# Fitting a helical minibinder to a CinA domain

The site posed a problem of mixed chemistry. On this bacterial CinA C-terminal domain-containing protein, two helices presented nonpolar side chains beside charged ones, with a loop along one edge. A binder had to cover the greasy surface while leaving the nearby charges either paired or in contact with water.

Target sequence: MEEVLRQLAGALGEALTARGWMLGCAESCTGGLLASVLTDAPGASAWFGGGVVAYANGIKRDVLGVPQVILDTKGAVSRESVLAMARGARGVLRADVAVAISGVAGPSGGTPQKPVGTVWMAWEGPDFTEVQRFQFAGDRLAVKRLAVAEAMEGLLALARQAAGPQA

Starting minibinder: DLEADYERFSAIEDDEAFFRAIVRRFEERLGEAFSDEEFERMRREVLERLSRMPPDEKQVYRFKLFLGFYGEIDRRLEERRR

Modelled complex:
């Protein structure tokens, strides 16, 4: 299983290097697993600048600049929170592109509106903003692995599609 | 064992055979079988998606499919224990 994620990270690194993009990430429910997978690719320092593990709401607010009103009214696992996390990560990490992940990995912490396996992601770049909600099955580790795979796939697709006319 | 099963199933080159192996394991672990209608719906959807993918995308989709089914096994077994 680690082989698949490692190969995906390698493909992503090639695509980011071809674009001249530096990547940053903001993680909550994945706990640093995305950054770990990305740095398993040799030469990752050429395209990966770093990440923030914003597990507590205070870190989302104080490090990534997520507005308190979003955390209070929409929650940490929300379209608004993950979008703010991605934008904050781009600034703090001085990245061209960022991905943010916030969700409920379980086994506890779910609600009827946001059951275990609910994960929001945002991808933010110079000319794009994408936000998506996922509902993953499985235990805590499966949710984390699926989230990491989806985050990298989204980045890869955006890196491959963003070739402009003058680029 | 999740890791051992993945290593064994990921070696299956045929997409349909891979999907059937996952479903069989799911049914074995739960002691339940999908109805013929449910199975055919899933099979058709999965194989249609895979047929549109280049090889590198197929590898990731198969990985996600495997984890999704194994996660559902664990979720359902936990519900039974209450």
């Amino acid at each position: 299983m680690e082989e698949v994620l490692r190969q995906l990270a390698g493909a992503l690194g090639e695509a980011l290097t071809a674009r001249g993009w530096m990547l940053g990430c903001a993680e909550s429910c994945t706990g640093g697993l995305l950054a770990s997978v990305l740095t398993d690719a040799p030469g990752a320092s050429a395209w990966f600048g770093g990440g923030v593990v914003a597990y507590a709401n205070g870190i989302k607010r104080d490090v990534l600049g997520v507005p308190q009103v979003i955390l209070d009214t929409k929650g940490a696992v929300s379209r608004e929170s993950v979008l703010a996390m991605a934008r904050g990560a781009r600034g703090v990490l001085r990245a061209d592109v960022a991905v943010a992940i916030s969700g409920v990995a379980g086994p506890s912490g779910g609600t009827p509106q946001k059951p275990v396996g609910t994960v929001w992601m945002a991808w933010e770049g110079p000319d794009f903003t994408e936000v998506q909600r996922f509902q993953f099955a499985g235990d805590r580790l499966a949710v984390k692995r699926l989230a990491v795979a989806e985050a990298m796939e989204g980045l890869l697709a955006l890196a491959r599609q963003a070739a402009g006319p003058q680029a | 064992d999740l890791e051992a099963d993945y290593e064994r199933f990921s070696a299956i080159e045929d997409d349909e055979a891979f999907f059937r192996a996952i479903v069989r394991r799911f049914e074995e672990r739960l002691g339940e079988a999908f109805s013929d209608e449910e199975f055919e719906r899933m099979r058709r959807e999965v194989l249609e998606r895979l047929s549109r993918m280049p090889p590198d995308e197929k590898q990731v989709y198969r990985f996600k499919l495997f984890l999704g089914f194994y996660g559902e096994i664990d979720r359902r077994l936990e519900e039974r224990r209450r």

All structures and effects on binding described here were computed, and none was tested by experiment. Each variant was built on the best design so far, called the template, and compared with it.

## Along the binder's fourth helix

Together, V60→R and F63→I were predicted to render the binder far less potent at binding the target. In the template, binder V60 lay against target L8 and E153, while binder F63 covered target M1, V4 and L5. The variant could not be placed reliably on the target. Adding a long, charged side chain and removing an aromatic ring could each have disturbed this packing, and the pair did not separate their effects.

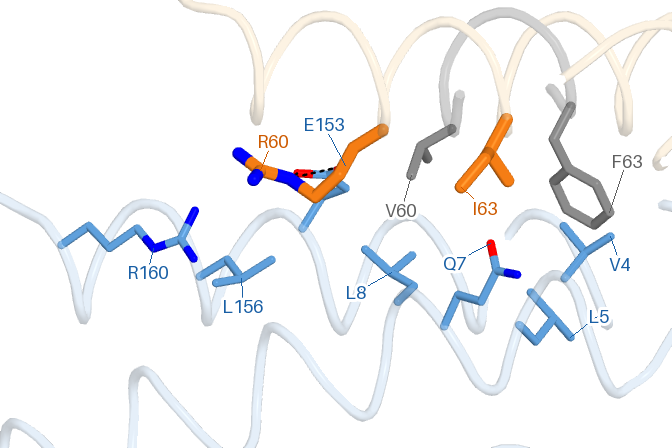
V60→R and F63→I near target V4, L5, L8 and E153, with old side chains in gray, new ones in orange and target residues in blue. The close-ups each come from a single predicted structure, whose polar contacts are dashed; the text follows the consensus of the predictions, so the two can differ.

The modelled grip of the G71→N variant loosened sharply. Binder G71 had only grazed A137 and G138 in the target's loop, and with asparagine no dependable complex emerged. Glycine has no side chain, so it may have allowed a close approach that asparagine obstructed.

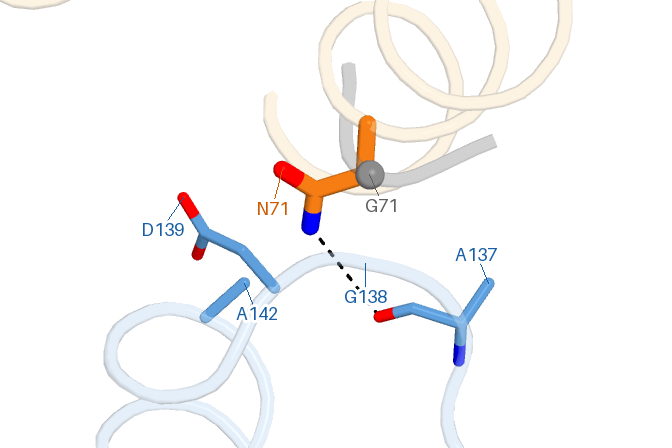
G71→N beside target A137, G138, D139 and A142.

I judged F63→I, on its own, a heavy loser for predicted binding. The ring's packing against target M1, V4 and L5 gave way to an uncertain placement, showing that this substitution could do serious damage without V60→R. Isoleucine is hydrophobic too, but it branches at the β-carbon, next to the backbone, and that shape probably fitted the patch poorly.

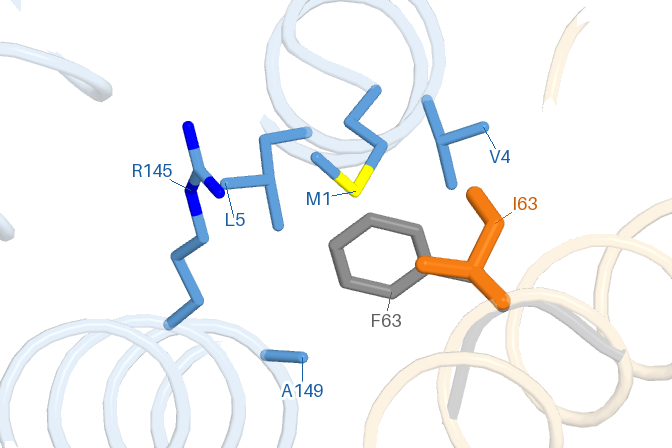
F63→I near target M1, V4 and L5, with the variant laid onto the template's pose.

V60→D rendered the binder much less potent in the prediction. The valine had rested on target L8 and E153, whereas the variant found no convincing position. Aspartate would have put a negative charge beside both a leucine and a glutamate, plausibly losing water and meeting repulsion at once.

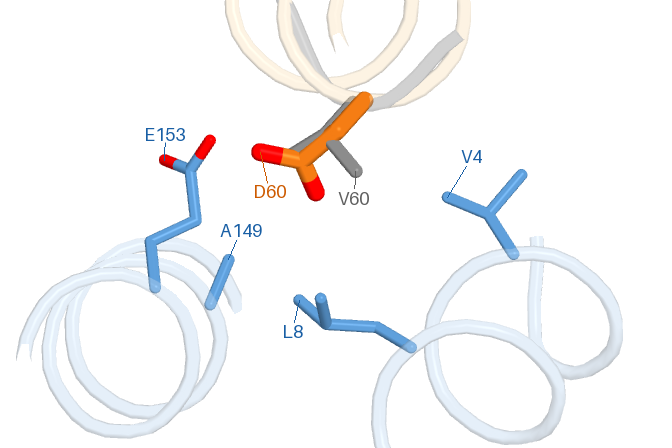
V60→D near target V4, L8, A149 and E153, with the variant superimposed on the template's pose.

With K64→R, the computed grip weakened greatly. Binder K64 had packed against target L146 and E150 and formed salt bridges with target E150 and E153. Arginine kept the positive charge, yet gave no trustworthy complex. I inferred that geometry mattered as well, with the broad guanidinium group unable to stand in for lysine's compact tip.

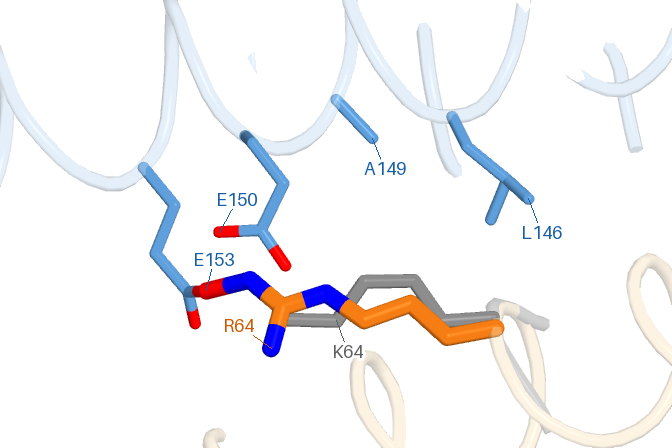
K64→R among target L146, A149, E150 and E153.

## Beside the target's loop

I called D74→Y a winner for predicted binding. Binder D74 had made only glancing contact with target D139, while the tyrosine settled against both G138 and D139. Its ring probably offered the loop a broad surface to rest on, and removing an acid from beside another acid may also have helped. This variant became the template.

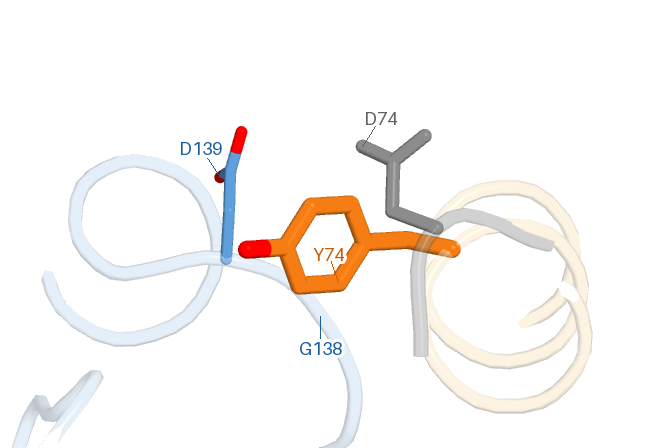
D74→Y beside target G138 and D139.

## Around target M1 and R145

E3→F was predicted to leave the binder far less potent. Binder E3, in the first helix, had formed a salt bridge with target R145, and the phenylalanine variant had no well-defined binding position. The likely cost was leaving that arginine without an acidic partner.

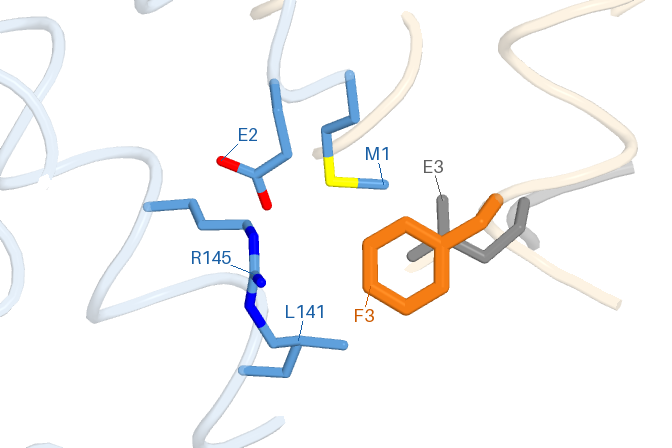
Binder E3→F near target M1, E2, L141 and R145.

The expected grip of the L2→H variant neither tightened nor loosened appreciably. Binder L2 had packed against target M1, whereas histidine merely brushed target M1, D139 and R145. Elsewhere, binder F66 gained contact with target M1, and binder D56 lost its salt bridge to target R160. These shifts may have balanced out, and the leucine appeared dispensable. The template stayed unchanged.

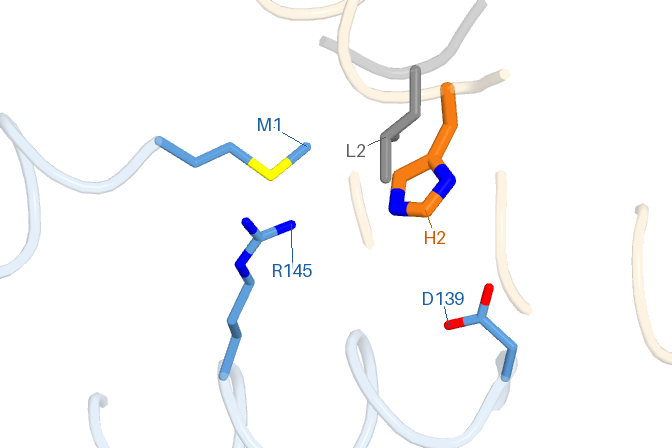
L2→H near target M1, D139 and R145.

I counted E3→K with E57→K as a severe loss for predicted binding. In the template, binder E3 paired with target R145, and binder E57 lay just within reach of target R160. The variant's placement was too uncertain to read. Both substitutions put a positive charge near an arginine, so repulsion was plausible, although neither was tested alone.

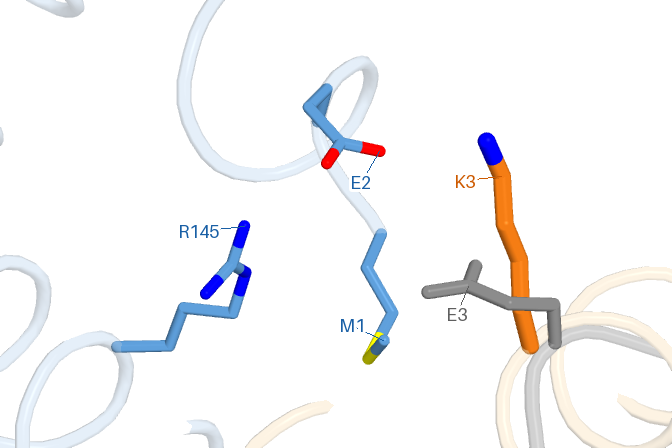
Binder E3→K near target M1, E2 and R145.

F63→V rendered the binder less potent in the model. Valine still met target M1 and V4 but no longer reached L5. Binder K64 and F66 gained packing against target A149 and M1, respectively. However, binder Y6 lost contact with target V4, binder Q59 lost its hydrogen bond to target Q7, and binder Y74 left target G138. A short, β-branched side chain seemed to fill the space poorly, though the contacts did not explain why valine cost less than isoleucine had.

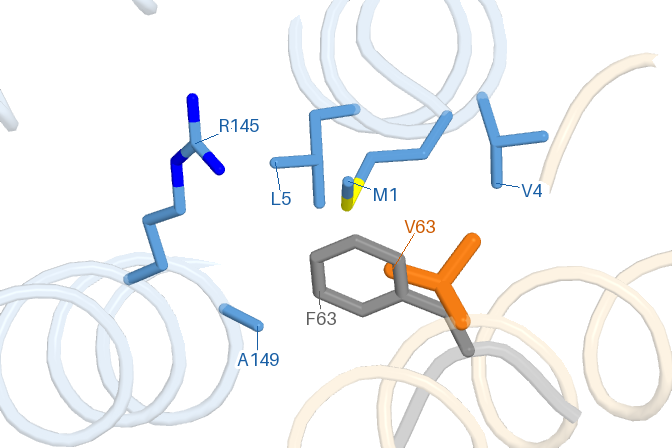
F63→V facing target M1, V4 and L5.

The predicted grip of the L2→E variant tightened. Glutamate preserved leucine's packing against target M1 and added a salt bridge to target R145, which binder E3 gave up. Its methylene groups and terminal charge apparently served both neighbours, as neither leucine nor histidine had.

Farther away, binder G71 gained a backbone-to-backbone hydrogen bond with target D139, and binder K64 and F66 picked up target A149 and M1, respectively. Binder L67 lost contact with target M1, as did binder Y74 with target G138. The benefit may therefore have included a small resettling of the whole interface. The new template carried L2→E and D74→Y.

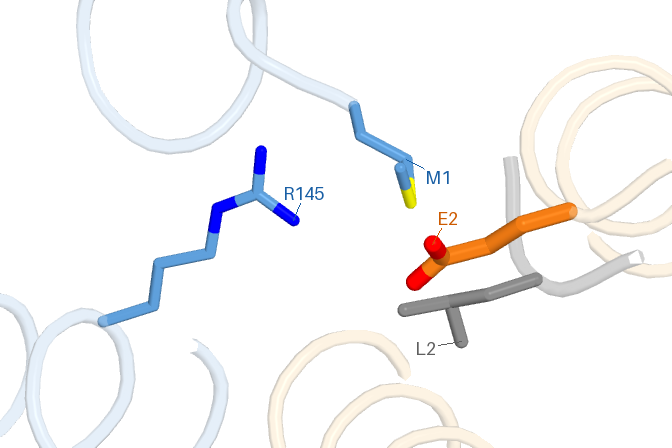
L2→E beside target M1 and R145.

## The helical face and the scaffold behind it

I called P54→N with F63→L a winner for modelled binding. Binder position 54 lay in a loop and made no lasting contact with the target as either residue. Binder L63 reached target M1, V4 and L5, just as phenylalanine had. Leucine branches farther from the backbone than isoleucine or valine and suits helices well, which could explain why it was accommodated. The loop change might have acted indirectly, so neither substitution could take sole credit. Both entered the template.

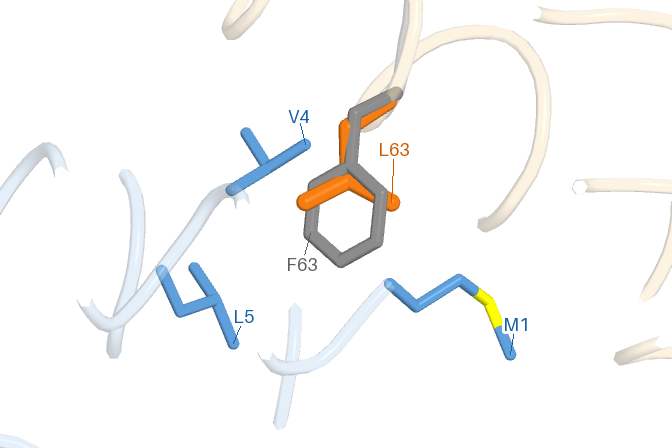
F63→L facing target M1, V4 and L5.

V60→K was computed to render the binder far less potent. Valine's contacts with target L8 and E153 gave way to an unreliable complex, even though lysine might have paired with that glutamate. Since aspartate had also fared badly, as had the variant containing arginine, the position seemed to need a compact, nonpolar side chain.

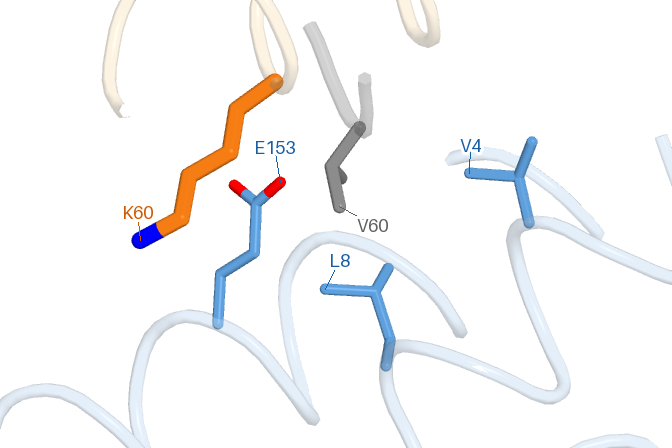
V60→K near target V4, L8 and E153.

The modelled grip of the L50→Q variant stayed about the same. Neither leucine nor glutamine at this position in the binder's third helix touched the target consistently, which fitted the lack of effect. The substitution was not carried forward.

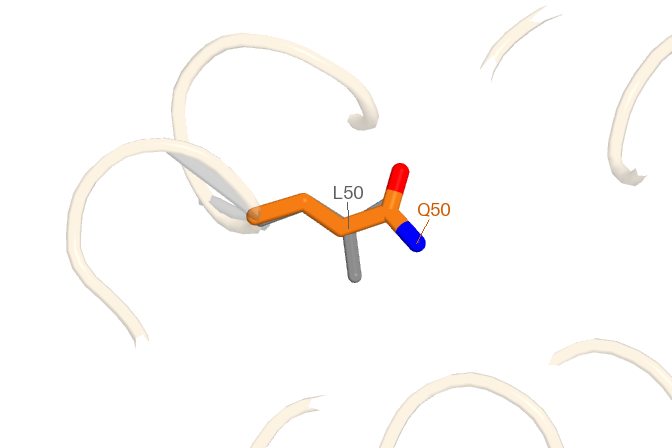
L50→Q, with no target residue close enough to be drawn.

I judged F26→Q with Q59→E a loser by a wide margin for predicted binding. Binder F26, in the second helix, had no persistent target contact, while binder Q59 had leaned on target V4 and hydrogen-bonded to target Q7. The variant yielded no credible bound arrangement. Losing the ring might have weakened the binder's fold, and glutamate lacks glutamine's side-chain hydrogen-bond donor, but the two effects could not be told apart.

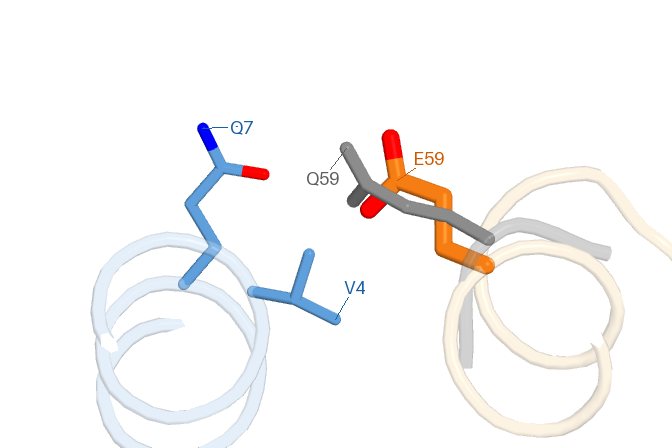
Q59→E near target V4 and Q7, with the variant overlaid on the template's pose.

## The interface as a whole

The best design carried L2→E, P54→N, F63→L and D74→Y. It was predicted to bind far better than the starting design, and its interface was modelled with confidence.

Final sequence: DEEADYERFSAIEDDEAFFRAIVRRFEERLGEAFSDEEFERMRREVLERLSRMNPDEKQVYRLKLFLGFYGEIYRRLEERRR

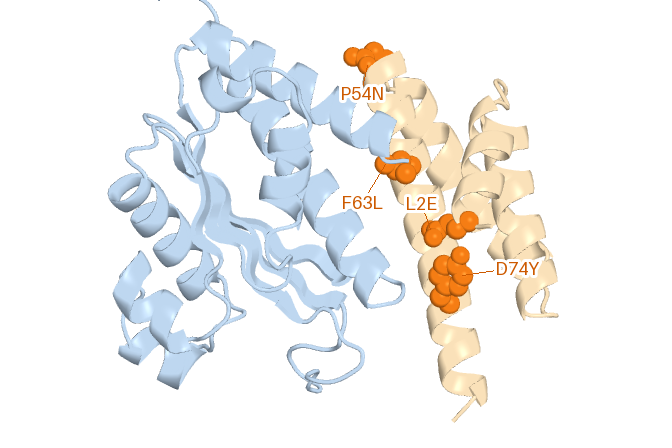
The final complex, with the target in pale blue, the binder in pale orange and the side chains from L2→E, P54→N, F63→L and D74→Y as orange spheres.

The predictions favored a nonpolar centre on the binder's fourth helix. A compact V60 lay against target L8 and E153, L63 spanned target M1, V4 and L5, and L67 met target R145 and L146. Binder Y6 and F66 added aromatic packing around target M1.

Around that centre, they favored closely matched polar partners: an acid at binder position 2 for target R145, lysine at 64 for target E150 and E153, and probably glutamine at 59 for target Q7. At the loop, the preferred design kept G71, whose backbone bonded to that of target D139, and set Y74 against the same residue. Binder E72 hydrogen-bonded to the backbone of target G138, and binder R75 rested on target G138 and D139, though neither position was varied.

The predictions argued against either charge at binder position 60, β-branched residues at 63, arginine at 64, added bulk such as asparagine at 71, and substitutions that left target R145 without an acidic partner.